User: The target is a tetracyclin repressor-like C-terminal domain-containing protein from Nocardia, possibly just one domain of it. Where does this minibinder sit on it?

Target sequence: MRALAAEATVAGIGFGGLERRLLFLTRAYLLQQLGPRPDDELDTRAFVMVNVGLAASLRIALQPPQGLDPDRLIDETANMFADWLSAEA

Starting binder: MRSLKRRLFARLKKAARKLKSSSVGEFLELIAEAMEDADDEYVEFLDVFARLAVRVHGNGRRRRRR

This is the structural model for those sequences.
């Protein structure tokens, strides 16, 4: 059940236009945080952040791994993104 | 589930208002739109995604605004 819901949710978000809107806002955030960059870099980073963030969130909410703390998983995911952005400063 | 949806939606809208001066606030509003129309089984997923976005913003600000 939850695994099927996870796959359907990711596919539906991508085809329902929600992903496009999320990517636009994430790209705007990246421009604010990183400053001007080539469009393909901003678009690539936005794609990775949105889709990795969606996948992680779906797993954490619907199929949490045994023995792992959901709050720690959210924290580590957020740290990964923040560190990634800081390395390019 | 409907009661949970209302509580999570209200919390998300409150967070979005606190951050309305940034693109993160608009991001949270978009998630709230999705939550409003979502089947009950996806509400917790969208809540986690919103919490992740808030946490990324907070962590990023600490690292980059020194």
């Amino acid at each position: 059940m939850r695994a099927l819901a996870a796959e359907a949710t990711v596919a539906g978000i991508g085809f329902g236009g929600l992903e496009r809107r999320l990517l636009f806002l994430t790209r705007a955030y990246l421009l604010q945080q990183l400053g001007p960059r080539p469009d393909d870099e901003l678009d690539t980073r936005a794609f990775v952040m949105v889709n990795v963030g969606l996948a992680a969130s779906l797993r954490i909410a619907l199929q949490p791994p045994q023995g792992l703390d959901p709050d720690r998983l959210i924290d580590e995911t957020a740290n990964m993104f923040a560190d990634w952005l800081s390395a390019e400063a | 589930m409907r009661s949970l949806k209302r509580r999570l939606f209200a919390r998300l809208k409150k967070a979005a208002r606190k951050l309305k001066s940034s693109s993160v606030g608009e991001f949270l509003e978009l998630i709230a739109e999705a939550m409003e129309d979502a089947d009950d089984e996806y509400v917790e997923f969208l809540d986690v995604f919103a919490r992740l976005a808030v946490r990324v913003h907070g962590n990023g600000r600490r690292r980059r605004r020194r």

Advisor: Its second and third helices lie across a helical surface of the target, largely nonpolar but edged by Arg21, Asp71, Asp75 and Asp83. All structures and outcomes here are computed, not measured, and real binding may differ.

User: Should I prioritize Val24→Thr + Glu44→Leu + Phe45→Trp + Arg51→Tyr when choosing binders to make?

Advisor: No, predicted binding falls sharply, and the starting design remains the parent, meaning the best so far. In it, binder Val24 meets target Tyr29, Phe45 rests against target Leu54 and Leu58, and Arg51 pairs with target Asp71. Tyrosine removes that charge and tryptophan may crowd the leucines, but the mutant has no reliable placement to check.

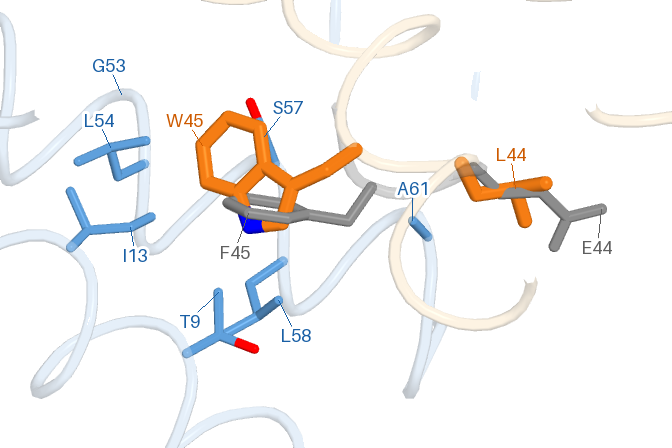
Phe45→Trp + Glu44→Leu overlaid on the parent's pose near target Leu54, Leu58 and Ala61, with old side chains gray, new ones orange and target residues blue. These views use one predicted model apiece and draw its polar contacts as dashes; the text counts only contacts that most of the models share.

User: Does binding get worse or better with Leu30→Phe + Phe45→Glu + Phe49→Val + Arg65→Gln?

Advisor: Worse, the prediction says. Binder Phe30 keeps the leucine's partners, but Glu45 brings a charge beside target Leu58 and loses Leu54. Val49 no longer reaches target Leu22 or Gly53. Losing both rings from this greasy patch probably costs the most.

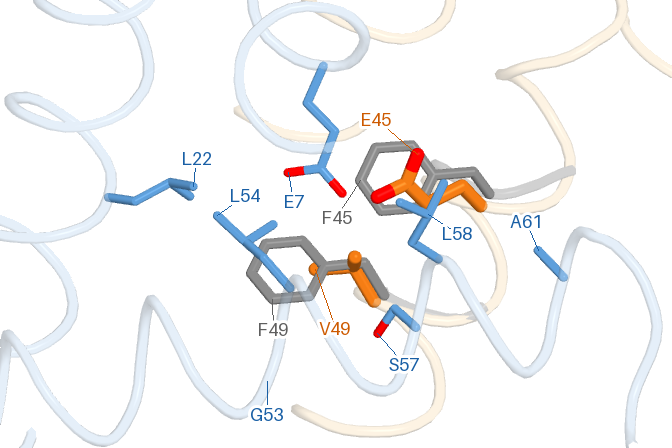
Phe45→Glu + Phe49→Val near target Leu22, Gly53, Leu54 and Leu58.

User: My colleague thinks Ser23→Pro binds more poorly than the parent. Is that true?

Advisor: No, predicted binding is comparable. Binder Ser23, in the second helix, only grazes the target, while proline settles against target Ala28 and Tyr29. That contact is apparently too little to displace the parent.

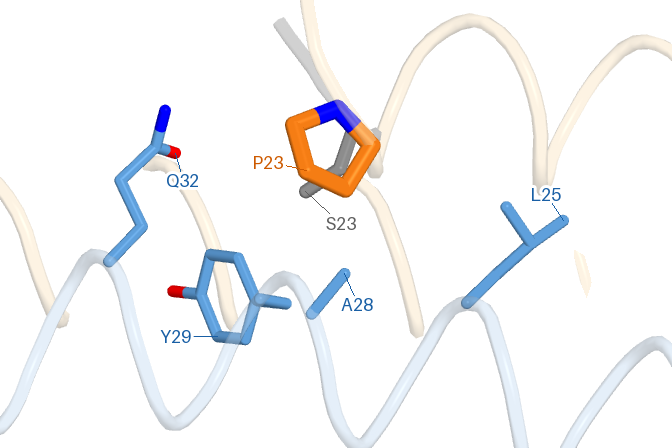
Ser23→Pro near target Ala28, Tyr29 and Gln32.

User: Suppose someone swapped in Glu29→Asn + Phe45→Val + Phe49→Tyr + Arg64→Lys. Would that be an upgrade?

Advisor: More of a wash, as modelled, so the parent stays. Binder Tyr49 preserves the ring's contacts. Val45 remains nonpolar, trading target Ile13 and Leu54 for Ala61 and Leu62. Binder Lys64 lets go of target Gln33, and position 29 has no lasting contact either way.

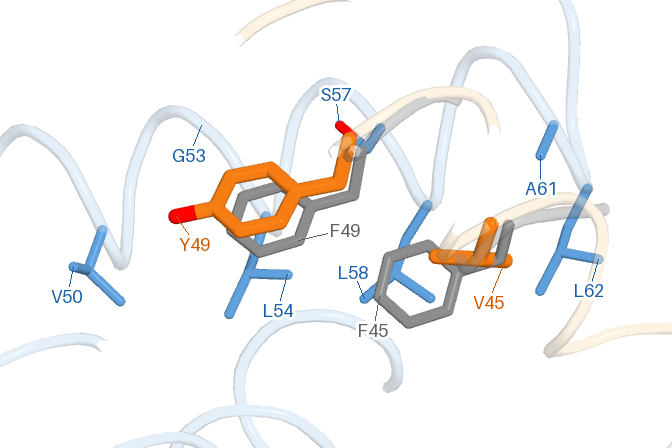
Phe45→Val + Phe49→Tyr near target Leu54, Ser57, Ala61 and Leu62.

User: Does Phe27→Tyr + Leu52→Glu + Arg63→Ala + Arg64→Glu bind more tightly or more loosely than the parent?

Advisor: Much more loosely, by prediction, with no dependable bound arrangement. The parent's Leu52 nestles among target Gly53, Ile74, Thr77 and Ala78, where glutamate would likely bury an unpaired charge. The mutant also removes binder Arg63's salt bridge to target Asp83 and adds a hydroxyl near target Leu22 and Leu25, so blame is uncertain.

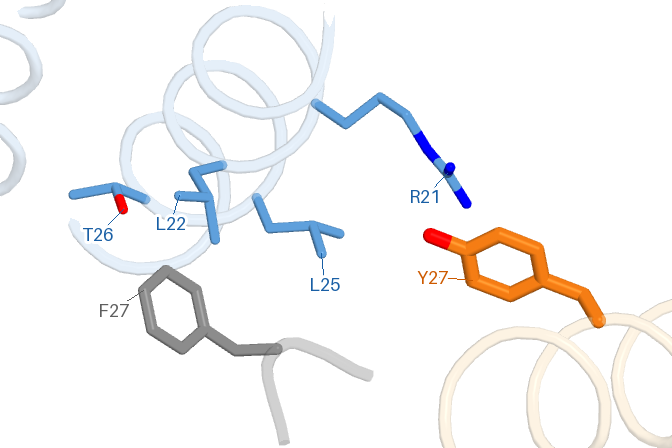
Phe27→Tyr overlaid on the parent's pose near target Leu22 and Leu25.

User: Does Arg64→Ala strengthen the binder's hold?

Advisor: No, predicted binding stays roughly level, and the parent is kept. Binder Arg64 hydrogen-bonds to the backbone of target Gln33, whereas alanine makes no lasting contact. That bond seems dispensable, though binder Arg55 may compensate by pairing with target Asp71.

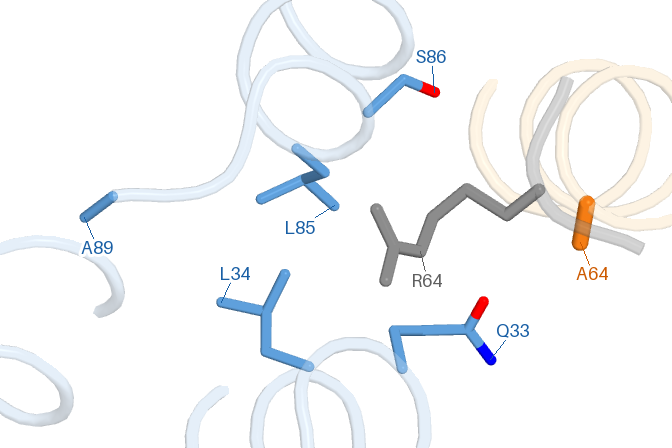
Arg64→Ala near target Gln33, Leu85 and Ser86.

User: Should I prioritize Leu30→Asn + Ala34→Asn + Val48→Ile + Phe49→Ile?

Advisor: No, predicted binding falls. Binder Asn30 hydrogen-bonds to target Arg21 but abandons Leu18, Leu22 and Leu25, and Asn34 loosens from target Leu18. Binder Ile48 keeps the valine's partners, while Ile49 retains only target Leu54. The new bond probably cannot repay the lost nonpolar burial.

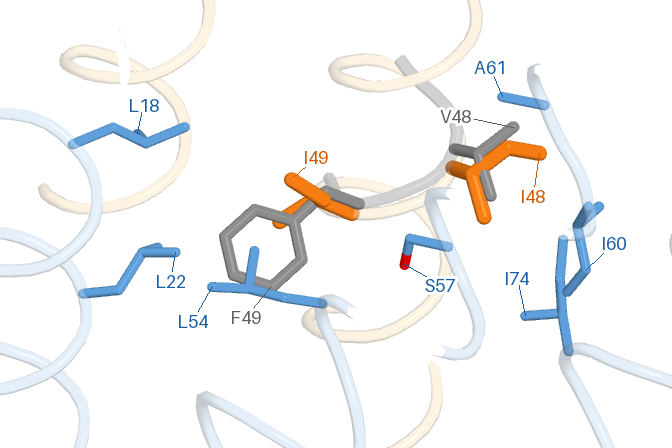
Val48→Ile + Phe49→Ile near target Leu22, Leu54, Ser57 and Ile74.

User: Is binding worse or better with Leu30→Ala + Phe45→Leu + Leu52→Gln + Val56→Phe?

Advisor: Worse, in the model. Binder Phe56 extends beyond target Ala78 and Phe81 to Tyr29, Met49, Ala82 and Leu85. However, Ala30 hardly reaches the target's leucines, Leu45 loses target Leu54, and Gln52 exchanges target Gly53 and Ala78 for a hydrogen bond to Ser57. These losses could mask any benefit from the ring.

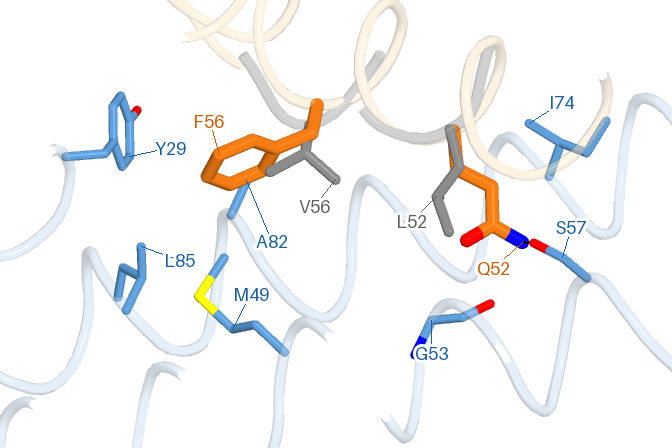
Leu52→Gln + Val56→Phe near target Tyr29, Met49, Ser57 and Ile74.

User: Is my colleague right that Phe27→Ile + Glu33→Gln + Leu52→Ser + His57→Asn binds more poorly than the parent?

Advisor: Yes, far more poorly by prediction, and it cannot be placed with confidence. Serine would likely leave binder Leu52's niche underfilled. Also gone are binder Glu33's salt bridge to target Arg21, Phe27's ring against target Leu22 and Leu25, and His57's ring against target Tyr29.

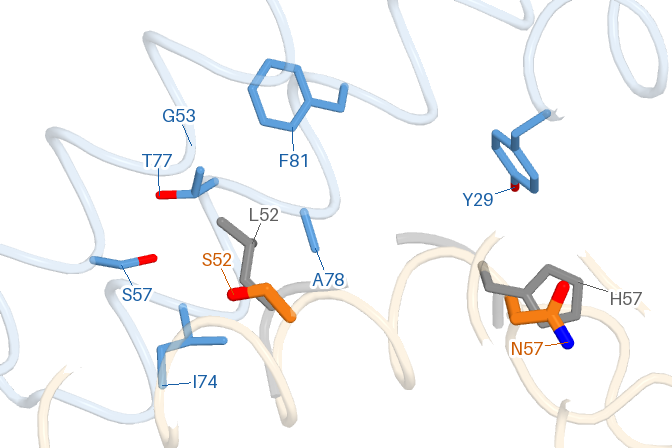
Leu52→Ser + His57→Asn overlaid on the parent's pose near target Tyr29, Ile74 and Ala78.

User: Would Glu44→Trp + Leu52→Arg + His57→Phe + Asn59→Thr be an upgrade?

Advisor: No, a large predicted downgrade, again without a trustworthy placement. Arginine puts a long, charged side chain where binder Leu52 meets target Ile74 and Ala78. Each mutant with a polar or charged residue there fares worse, suggesting a need for a nonpolar one, although other mutations always accompany it.

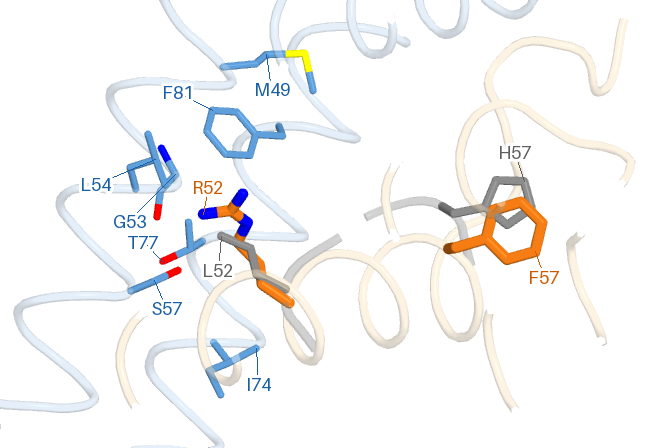
Leu52→Arg + His57→Phe overlaid on the parent's pose near target Met49, Ile74 and Phe81.

User: Does Glu44→Tyr bind more tightly or more loosely?

Advisor: Neither, as computed, so the parent stands. Binder Glu44 only brushes target Ala61. Tyrosine leans on it properly, but binder Val48 loses that same contact, so the changes may cancel.

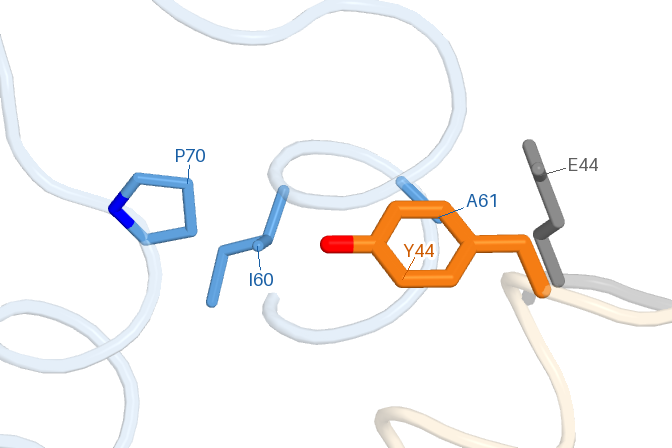
Glu44→Tyr near target Ile60, Ala61 and Pro70.

User: Does Gly60→Val strengthen the hold?

Advisor: Yes, it strengthens predicted binding, and this mutant becomes the parent. Binder Gly60, in the third helix, has no side chain and scarcely meets target Ala82. Valine fits against both Ala82 and Gln33 of the target, probably filling a gap. Replacing glycine may also steady the helix.

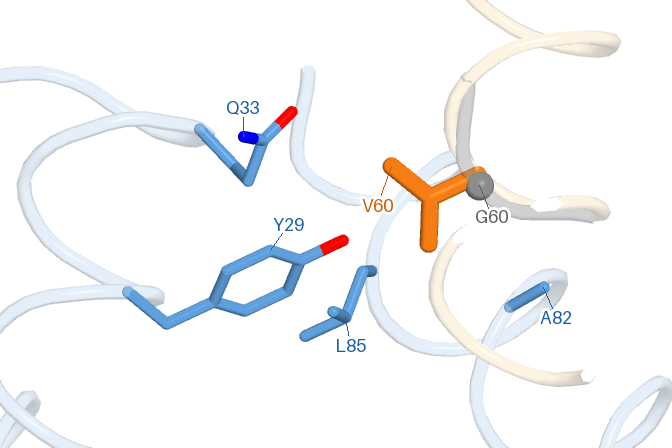
Gly60→Val near target Gln33, Ala82 and Leu85.

User: Should I prioritize Tyr42→Phe + Glu44→Gln + Phe45→Leu + Arg55→Asn?

Advisor: No particular reason, since predicted binding matches the Val60 parent, which stays. Binder Leu45 gives up target Thr9, Ile13 and Leu54, while Phe42 newly reaches target Leu18, perhaps compensating. Binder Asn55 turns the salt bridge with target Asp75 into a hydrogen bond, and Gln44 remains peripheral.

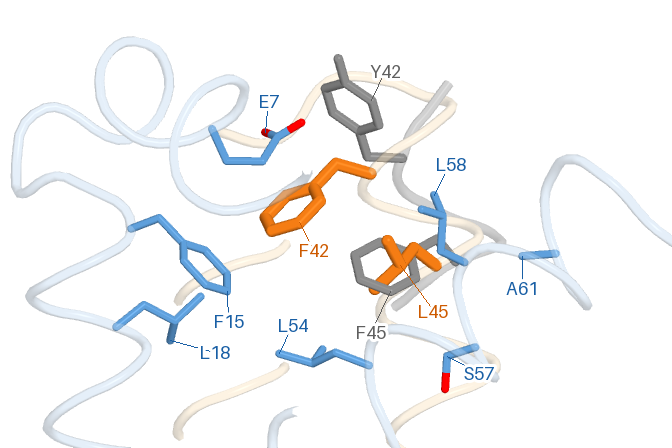
Phe45→Leu + Tyr42→Phe near target Leu18, Leu54 and Leu58.

User: Is binding worse or better with Glu41→Arg + Tyr42→Phe + Asn59→His + Arg63→Asp?

Advisor: Most likely neither, by prediction, so nothing carries forward. Binder Asp63 replaces a salt bridge with a like charge near target Asp83, but hydrogen-bonds to target Ser86. Binder His59 moves its hydrogen bond from target Asn79 to Asp75, Arg41 reaches target Leu62, and Phe42 stays unengaged. The gains may offset the repulsion.

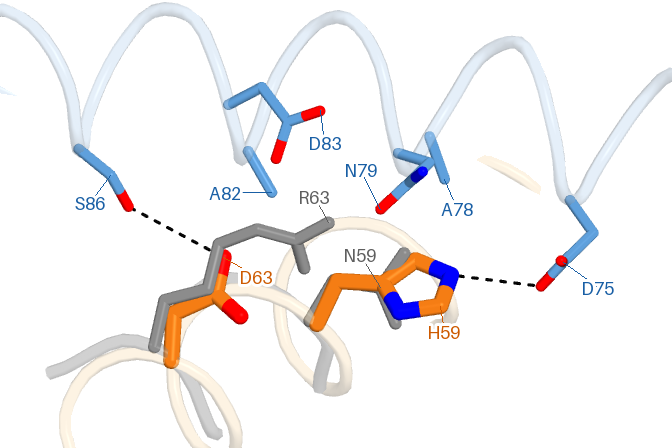
Asn59→His + Arg63→Asp near target Asp75, Asn79, Asp83 and Ser86.

User: My colleague thinks Ser21→Asn + Ser23→Pro + Ala34→Val + Arg66→Gln binds more poorly than the parent. Do you agree?

Advisor: No, it is predicted to bind more strongly and becomes the parent. Binder Val34 presses against target Leu18, which alanine only skims in the previous parent. Pro23 gives up a hydrogen bond to target Gln32 but lies against Ala28, Tyr29 and Gln32. Binder positions 21 and 66 make no lasting contact. Proline alone is neutral in the starting design, so valine is a plausible cause, though never tested separately.

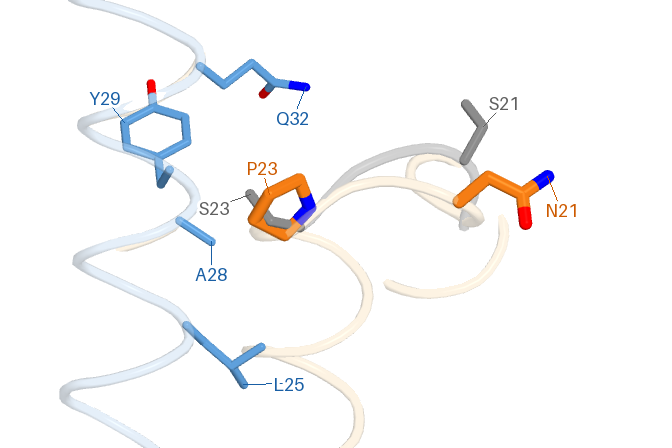
Ser23→Pro + Ser21→Asn near target Ala28, Tyr29 and Gln32.

User: Would Asn59→Ser be an upgrade?

Advisor: No, a predicted wash, and Asn59 stays. Both binder side chains hydrogen-bond to target Asn79, so the shorter one apparently does the same job.

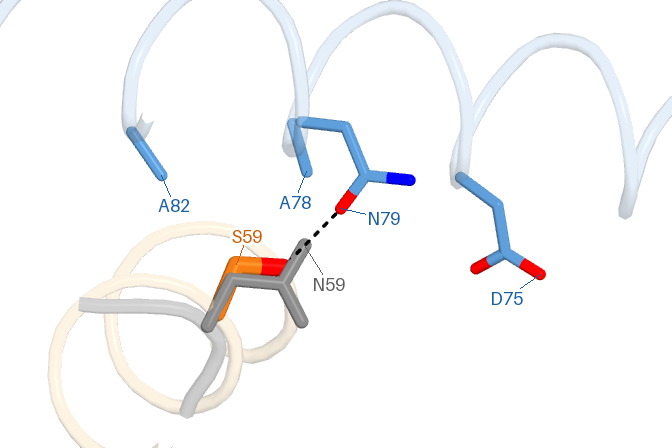
Asn59→Ser near target Asp75, Ala78 and Asn79.

User: Which design comes out best, and what does this target want?

Advisor: The best carries Ser21→Asn + Ser23→Pro + Ala34→Val + Gly60→Val + Arg66→Gln. Its predicted binding is far better than the start's, with a confidently modelled interface.

Final binder: MRSLKRRLFARLKKAARKLKNSPVGEFLELIAEVMEDADDEYVEFLDVFARLAVRVHGNVRRRRRQ

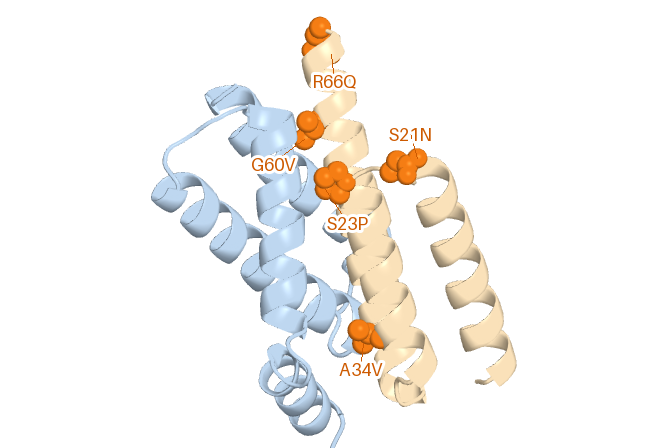
The whole final complex, with the target pale blue, the binder pale orange and side chains that differ from the start as orange spheres.

The predictions favor a nonpolar core, though most evidence comes from combined mutations. Keep binder Phe27 and Leu30 against the target's leucines around Leu22, Val48 and Leu52 against target Ile74, and Val56 against target Phe81. Binder position 49 appears to need a ring over target Gly53 and Leu54, while 45 can accept valine or leucine. Valine is favored at binder position 60, beside target Ala82, and plausibly at 34, beside target Leu18.

The final design retains salt bridges from binder Glu33, Arg51, Arg55 and Arg63 to the target's charged rim, but positions 55, 59, 63 and 64 look adaptable. Avoid polar or charged residues at binder position 52, small ones at 30 and 49, and trading core packing for a hydrogen bond.